# Side-chain choices for a minibinder against a Paenibacillus carrier domain

The target is a carrier domain-containing protein from Paenibacillus, and the sequence used here may be just one domain of it. The site is a mostly helical surface where hydrophobic side chains lie among charged ones, chiefly glutamates.

Target sequence: MNVLEQIQTALNEVAVGAEGRELTGELNLSELGIDSIKYVELLVRIEELCDITFDESDLGMESLRNIGDLKALIEKTLSQQVG

The starting design is a 94-residue minibinder: SLDALEDENVEPDEMPYAIEKRALVKIIKPLEKKVKALEKKVAEGEGKLSKKIIRALKKKLKPLQMKRFRLLLEATRIKRKIIRRREARARANQ

In silico complex, binder last:
Amino acid sequence: MNVLEQIQTALNEVAVGAEGRELTGELNLSELGIDSIKYVELLVRIEELCDITFDESDLGMESLRNIGDLKALIEKTLSQQVG
Amino acid sequence: SLDALEDENVEPDEMPYAIEKRALVKIIKPLEKKVKALEKKVAEGEGKLSKKIIRALKKKLKPLQMKRFRLLLEATRIKRKIIRRREARARANQ
């Protein structure tokens, strides 16, 4: 599974102007014009694309500031499902 | 906007999900109003009210924002279940 490709797919659905944009780990989610409702939609779409369920304690916007943070959380959640 | 969580043209097999989502939306709507009112008090009071008063308002605001987030997350997960069922039905009818 390519986690970054799944993030791109979800962003293309939620954020205006995300299509074709290069996702670097340093890219802040705040720069994508995502409000709190869009943020929830993004997370739920990622859950579907990656077949995971996030622990809500991990999902504070202060904890997930950029694409790198989001990628790391997805990878953590995937690894927890295997154990 | 909370309008994204409203239902239209609900099928019988979607009804249990739609009922659960509607119950959440009934809780979310007044909570959203309360959160927005308190956020406005903080924004308008910043620089005008004492730091102690602003800190107290933010302390009251934080748990309400967290409750709103949890309920939105749950309602959105249900909305996605309904959408996936509709997409599967559309493909089967092709």
């Amino acid at each position: 599974m390519n986690v970054l490709e799944q993030i791109q797919t979800a962003l293309n659905e939620v954020a205006v102007g995300a299509e074709g944009r290069e996702l670097t780990g340093e890219l802040n989610l705040s720069e994508l014009g995502i409000d709190s409702i869009k943020y929830v939609e993004l997370l739920v779409r990622i859950e579907e694309l990656c077949d995971i369920t996030f622990d809500e304690s991990d999902l504070g916007m202060e904890s997930l500031r950029n694409i790198g943070d989001l990628k790391a959380l997805i990878e953590k959640t995937l690894s927890q499902q295997v154990g | 906007s909370l309008d994204a969580l409203e239902d239209e043209n609900v099928e019988p097999d979607e009804m249990p999900y739609a009922i659960e989502k509607r119950a959440l939306v009934k809780i979310i709507k007044p909570l959203e109003k309360k959160v927005k009112a308190l956020e406005k008090k903080v924004a308008e009071g910043e620089g005008k009210l004492s730091k102690k008063i602003i800190r107290a308002l933010k302390k009251k605001l934080k748990p309400l924002q967290m409750k709103r987030f949890r309920l939105l997350l749950e309602a959105t997960r249900i909305k996605r279940k309904i959408i996936r069922r509709r997409e599967a039905r559309a493909r089967a009818n092709q």

Every structure and outcome below is a computational prediction, and none has been confirmed by experiment. Each trial makes one replacement in the template, meaning the best design so far.

## The second helix and the surface it faces

The starting design meets the target through its second helix. The first trial puts phenylalanine in place of Leu73, which lies on that helix against the target's Val40 and Leu59. The variant performs about the same in silico, so leucine stays. The ring keeps both contacts and also reaches the target's Leu43, Val44 and Glu47. There seems to be room for a larger hydrophobic group, but no clear reward for filling it.

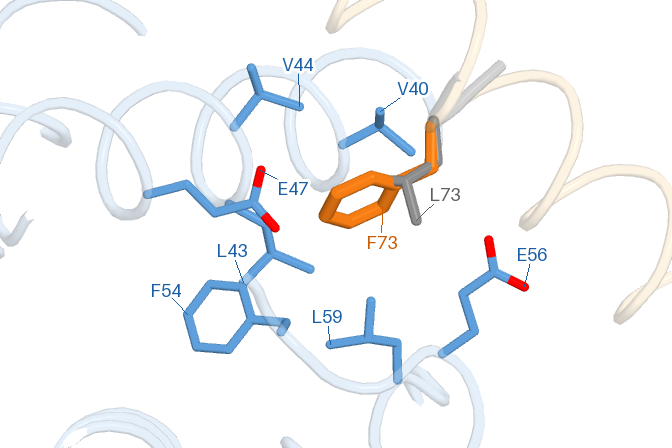
Phenylalanine (orange) in place of Leu73 (gray), with target residues in blue, including Val40, Leu43, Val44, Glu47 and Leu59. Each close-up shows one of several predicted models, with close polar atoms joined by dashes; the text counts only contacts that most of the models share.

Next comes leucine in place of Arg80. This arginine rests on the target's Val44 and Glu48, forms a salt bridge with the latter, and sits near the like charge of target Arg45. The variant is predicted to bind worse. Leucine still touches Val44 and Glu48 but cannot form the bridge. That loss need not be the cause, since a bulky, oily side chain may simply be a poor match for this charged edge.

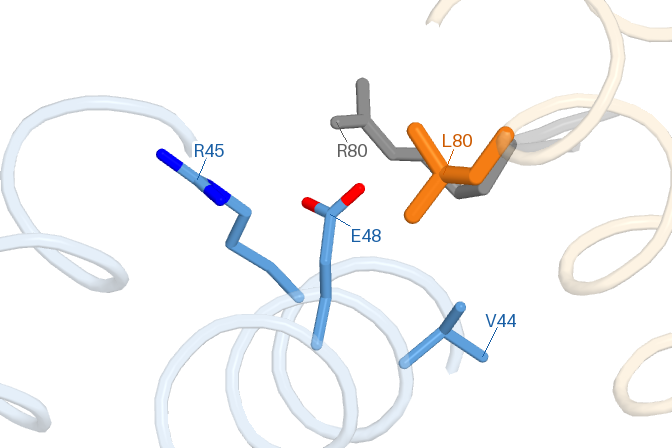
Leucine in place of Arg80, beside the target's Val44, Arg45 and Glu48.

## The first helix

On the binder's first helix, histidine goes in place of Glu32, which has no stable contact with the target. This design outperforms the template in silico and takes over that role. His32 lies against the target's Ile37. Elsewhere, binder Arg68 gains a hydrogen bond to target Ser36, and binder Leu73 loses touch with target Leu59. A largely neutral ring is probably a better neighbor for isoleucine than a carboxylate, which prefers to stay in water.

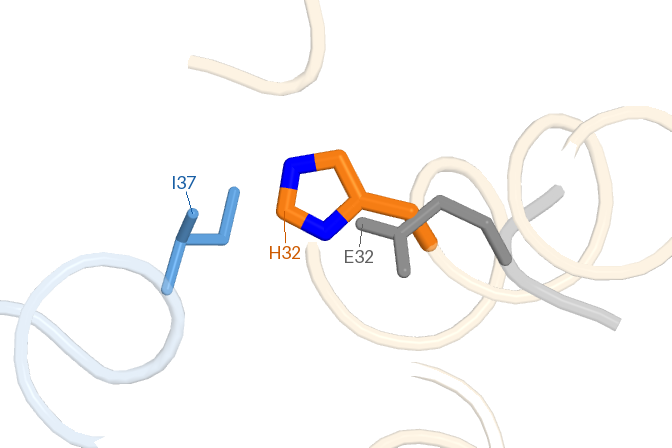
Histidine in place of Glu32, with the target's Ile37.

The following trial places aspartate in place of Ala18, another first-helix residue without a lasting target contact. Predicted binding is essentially unchanged, and alanine is retained. Aspartate finds no partner either, which plausibly explains the indifference, although binder Leu72 does lose a contact with target Ile37.

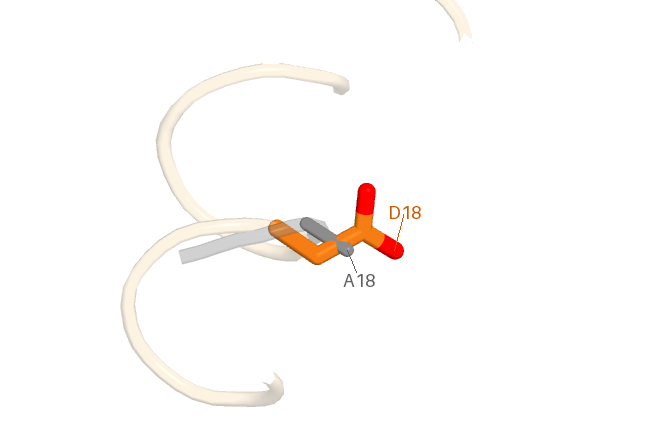
Aspartate in place of Ala18, with no target residue near enough to draw.

## Along the target helix from Ile37 to Glu48

Back on the second helix, phenylalanine is tried in place of Leu72, which covers the target's Ile37 and Val40 in the template. In silico, the replacement underperforms. The ring touches the same residues, so the contacts do not explain the drop. Its rigid, flat shape may fit less comfortably against these branched side chains.

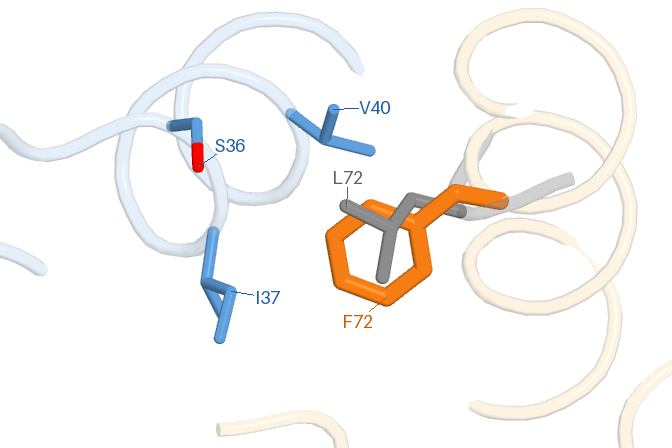
Phenylalanine in place of Leu72, near the target's Ser36, Ile37 and Val40.

Alanine in place of Arg80 removes a side chain that now lies along the target's Val44, Arg45 and Glu48 and pairs with the glutamate. The prediction comes out about level, and the template keeps arginine. Alanine only grazes Val44 and Glu48. Binder Arg84 now sits near target Arg45, and binder Leu73 loses contact with target Glu56. The Arg80 salt bridge thus looks dispensable, perhaps because repulsion from Arg45 offsets it, and the earlier penalty more likely comes from leucine itself.

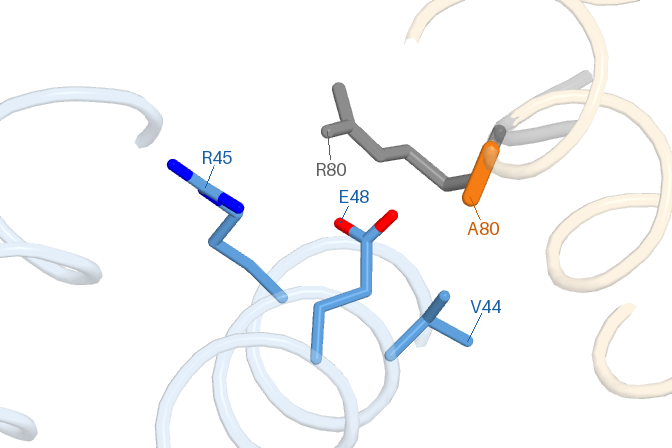
Alanine in place of Arg80, with the target's Val44, Arg45 and Glu48.

Another trial has serine in place of Leu73, whose target partners in this template are Val40 and Glu56. The result is worse predicted binding. Serine merely brushes the target's Val40 and Val44. Binder Arg70 gains a salt bridge to Glu56, but the binder's Arg68, Thr76 and Arg80 lose their respective contacts with the target's Ser36, Val40 and Val44. A small polar group probably leaves the hydrophobic center poorly covered and unsettles its neighbors.

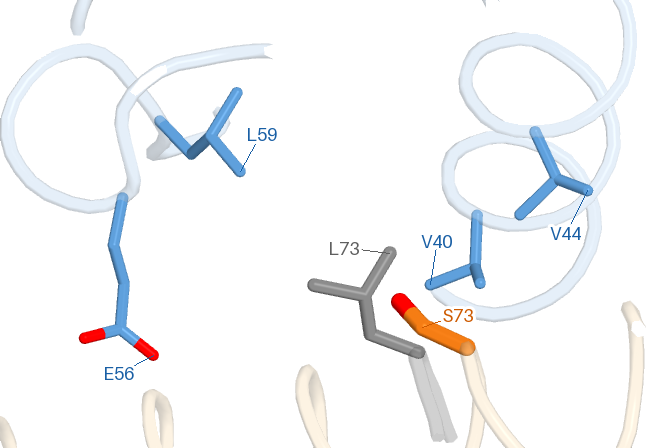
Serine in place of Leu73, facing the target's Val40, Val44, Glu56 and Leu59.

## The flanks near target Leu59 and Ile37

One helical turn away, leucine goes in place of Phe69, whose ring contacts the target's Tyr39, Val40, Leu43 and Leu59. The variant is predicted to bind better and becomes the template, with His32 carried along. Leu69 touches only Leu59, while binder Leu73 trades its contact with target Glu56 for one with Leu59. The smaller side chain may let the helix settle more naturally, although the contacts alone do not account for the gain.

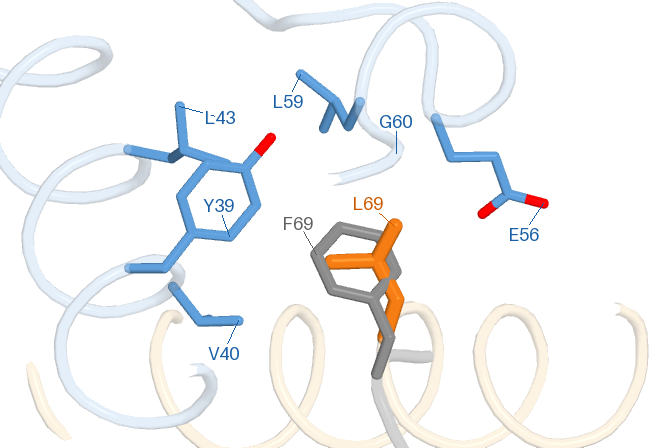
Leucine in place of Phe69, among target residues including Tyr39, Val40, Leu43 and Leu59.

Arginine in place of Lys62 alters a second-helix residue that forms a salt bridge with the target's Glu62. The two designs are comparable in silico, so lysine remains. Arginine keeps the positive charge but holds no consistent contact with the target, which suggests that this outlying bridge contributes little.

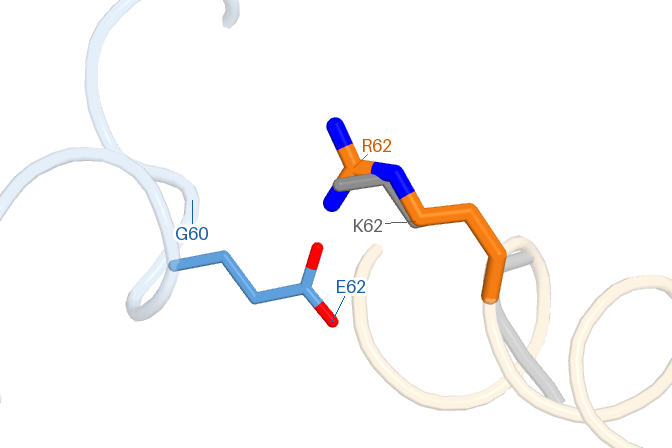
Arginine in place of Lys62, near the target's Gly60 and Glu62.

On the first helix, aspartate is then tried in place of His32, which leans on the target's Ile37. This variant underperforms the template in silico. Aspartate makes no lasting contact, just like the original glutamate. Both acids fare worse than histidine, supporting the idea that the surface around Ile37 prefers a ring to a negative charge.

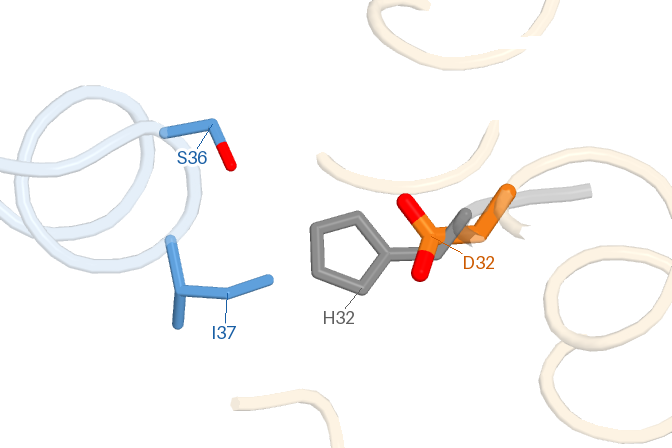
Aspartate in place of His32, with the target's Ser36 and Ile37.

## The patch around target Val40 and Val44

The next replacement is tyrosine in place of Leu73, which currently sits against the target's Val40 and Leu59. It is predicted to bind worse than the template. Tyrosine retains those contacts, adds the target's Leu43, Val44 and Glu47, and forms a hydrogen bond with Glu47. Binder Leu69 also picks up target Tyr39. Phenylalanine is tolerated here, albeit in an earlier template, so the hydroxyl is the likely difficulty: its hydrogen bond may not repay the cost of taking polar groups out of water.

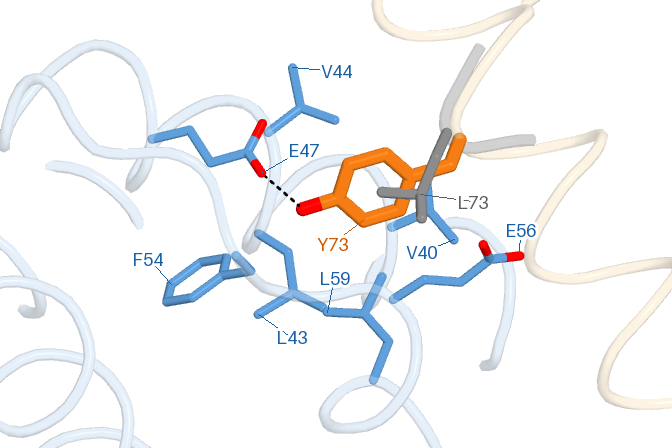
Tyrosine in place of Leu73, with target residues including Val40, Leu43, Val44, Glu47 and Leu59.

A turn farther along the second helix, phenylalanine goes in place of Thr76, which touches the target's Val40, Glu41 and Val44. The design outperforms the template in silico, and Phe76 is carried forward with His32 and Leu69. The ring keeps threonine's partners and extends to target Ile37, while binder Arg80 loses contact with Val44. The gain probably comes from covering this hydrophobic ridge more fully than a short, partly polar side chain can.

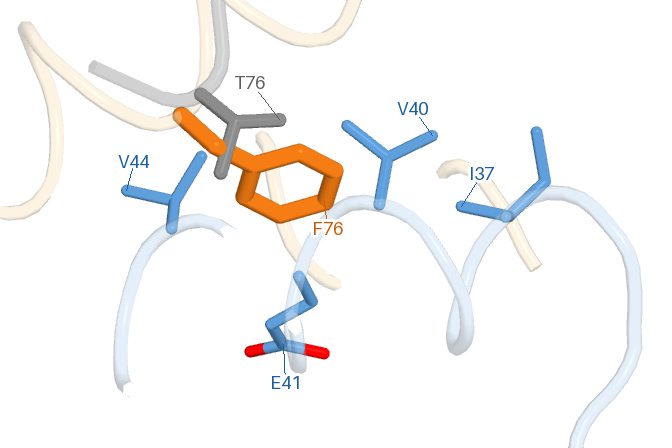
Phenylalanine in place of Thr76, against the target's Ile37, Val40, Glu41 and Val44.

Leucine in place of Phe76 exchanges the ring spanning the target's Ile37, Val40, Glu41 and Val44 for an aliphatic group. Predicted binding is worse. Leucine reaches only Val40 and Glu41. Other contacts appear, with the backbone of binder Ser1 hydrogen-bonding to target Asp35, binder Ala4 meeting Glu41 and binder Arg80 returning to Val44. These apparently do not make up for the ring's reach.

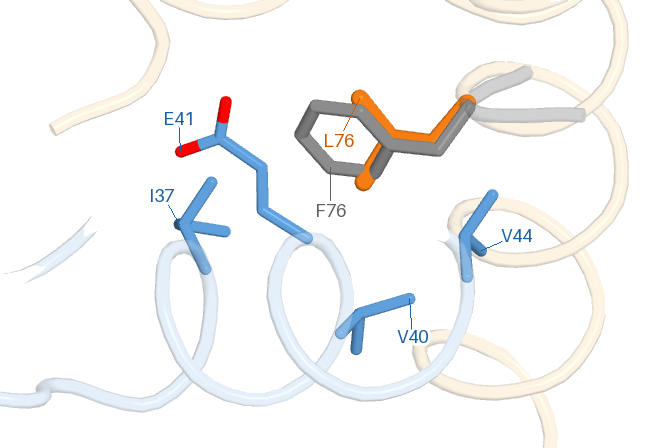
Leucine in place of Phe76, with the target's Ile37, Val40, Glu41 and Val44.

## The hydrophobic ridge and its polar borders

Nearby on the second helix, asparagine is tried in place of Lys79, which forms a salt bridge with the target's Glu41. The computed outcome hardly moves, and lysine is kept. Asparagine has no regular partner, and binder Arg80 stops resting against target Glu48. Exposed salt bridges compete with water, which may be why this one can go at little cost.

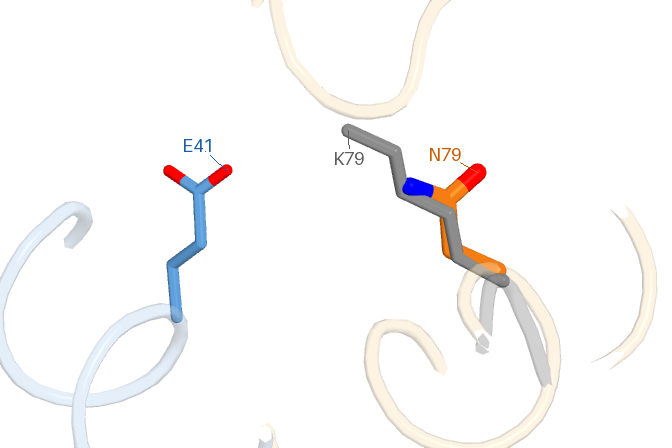
Asparagine in place of Lys79, near the target's Glu41.

Lysine in place of Arg68 changes a second-helix residue that only skims the target's Ser36 in this template. The variant roughly matches the template in silico and is not adopted. Lysine forms a hydrogen bond to Ser36, but either long, positive side chain seems to serve at this border.

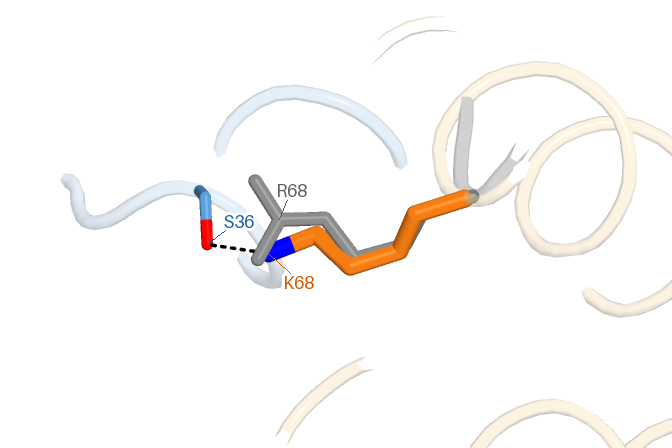
Lysine in place of Arg68, beside the target's Ser36.

Valine is then put in place of Phe76, the residue lying across the target's Ile37, Val40, Glu41 and Val44. This design is predicted to bind worse. Valine touches Val40, Glu41 and Val44, as threonine does, but misses Ile37, and binder His32 loses its contact with Ile37 too. Threonine, leucine and valine all fall short of that isoleucine and all trail phenylalanine, so reach appears to matter beyond hydrophobicity alone.

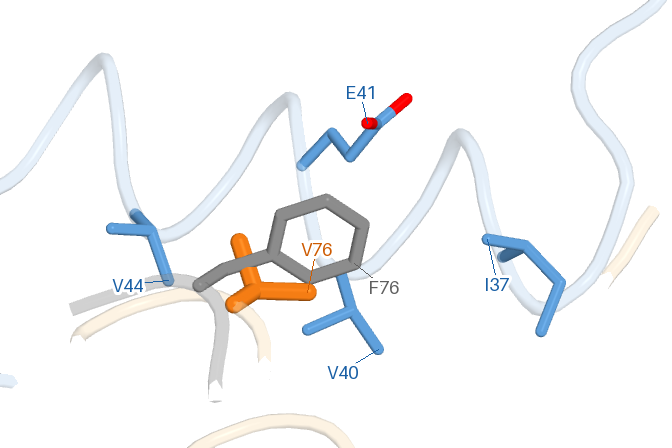
Valine in place of Phe76, facing the target's Ile37, Val40, Glu41 and Val44.

Lysine in place of Arg70 varies a second-helix side chain that lies against the target's Glu56. There is no appreciable change in predicted binding, and arginine stays. Lysine makes the same contact, and binder Leu73 now touches Glu56 as well. Arginine's guanidinium group seems to offer nothing special here.

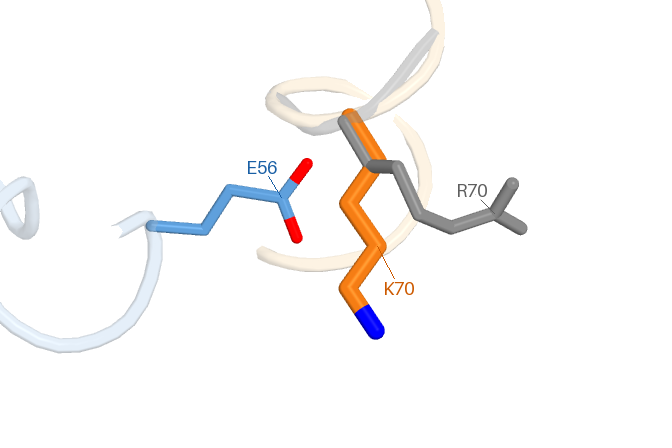
Lysine in place of Arg70, with the target's Glu56.

## The interface as a whole

The best design in the series has histidine in place of Glu32, leucine in place of Phe69 and phenylalanine in place of Thr76. It is predicted to bind far better than the starting design, and its interface is modelled with confidence.

Its sequence: SLDALEDENVEPDEMPYAIEKRALVKIIKPLHKKVKALEKKVAEGEGKLSKKIIRALKKKLKPLQMKRLRLLLEAFRIKRKIIRRREARARANQ

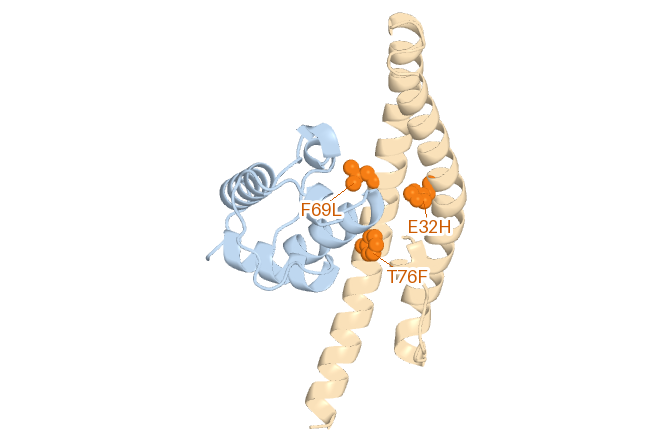
The final complex, with the target in pale blue, the binder in pale orange and the side chains that differ from the start as orange spheres.

The predictions favor a binder that covers the target's Ile37, Val40, Val44 and Leu59 with well-fitted, mostly nonpolar side chains. On the second helix, that means phenylalanine at position 76 to span from Ile37 to Val44, leucine at positions 69 and 72, and leucine or phenylalanine at 73. From the first helix, histidine at position 32 adds cover for Ile37.

Around this center, the binder's Lys62, Arg77 and Lys79 pair with the target's Glu62, Glu47 and Glu41 respectively, and the binder's Arg80 and Arg84 both pair with target Glu48. Positive side chains complement this acidic border, yet the bridges from positions 62, 79 and 80 can each be lost with little predicted effect. Arg77 and Arg84 are never varied, so their importance remains open.

The predictions argue against an acid at binder position 32, phenylalanine at 69 or 72, serine or tyrosine at 73, the smaller threonine, leucine or valine at 76, and leucine at 80. They favor matching each side chain's size and polarity to its own patch over simply touching more of the target.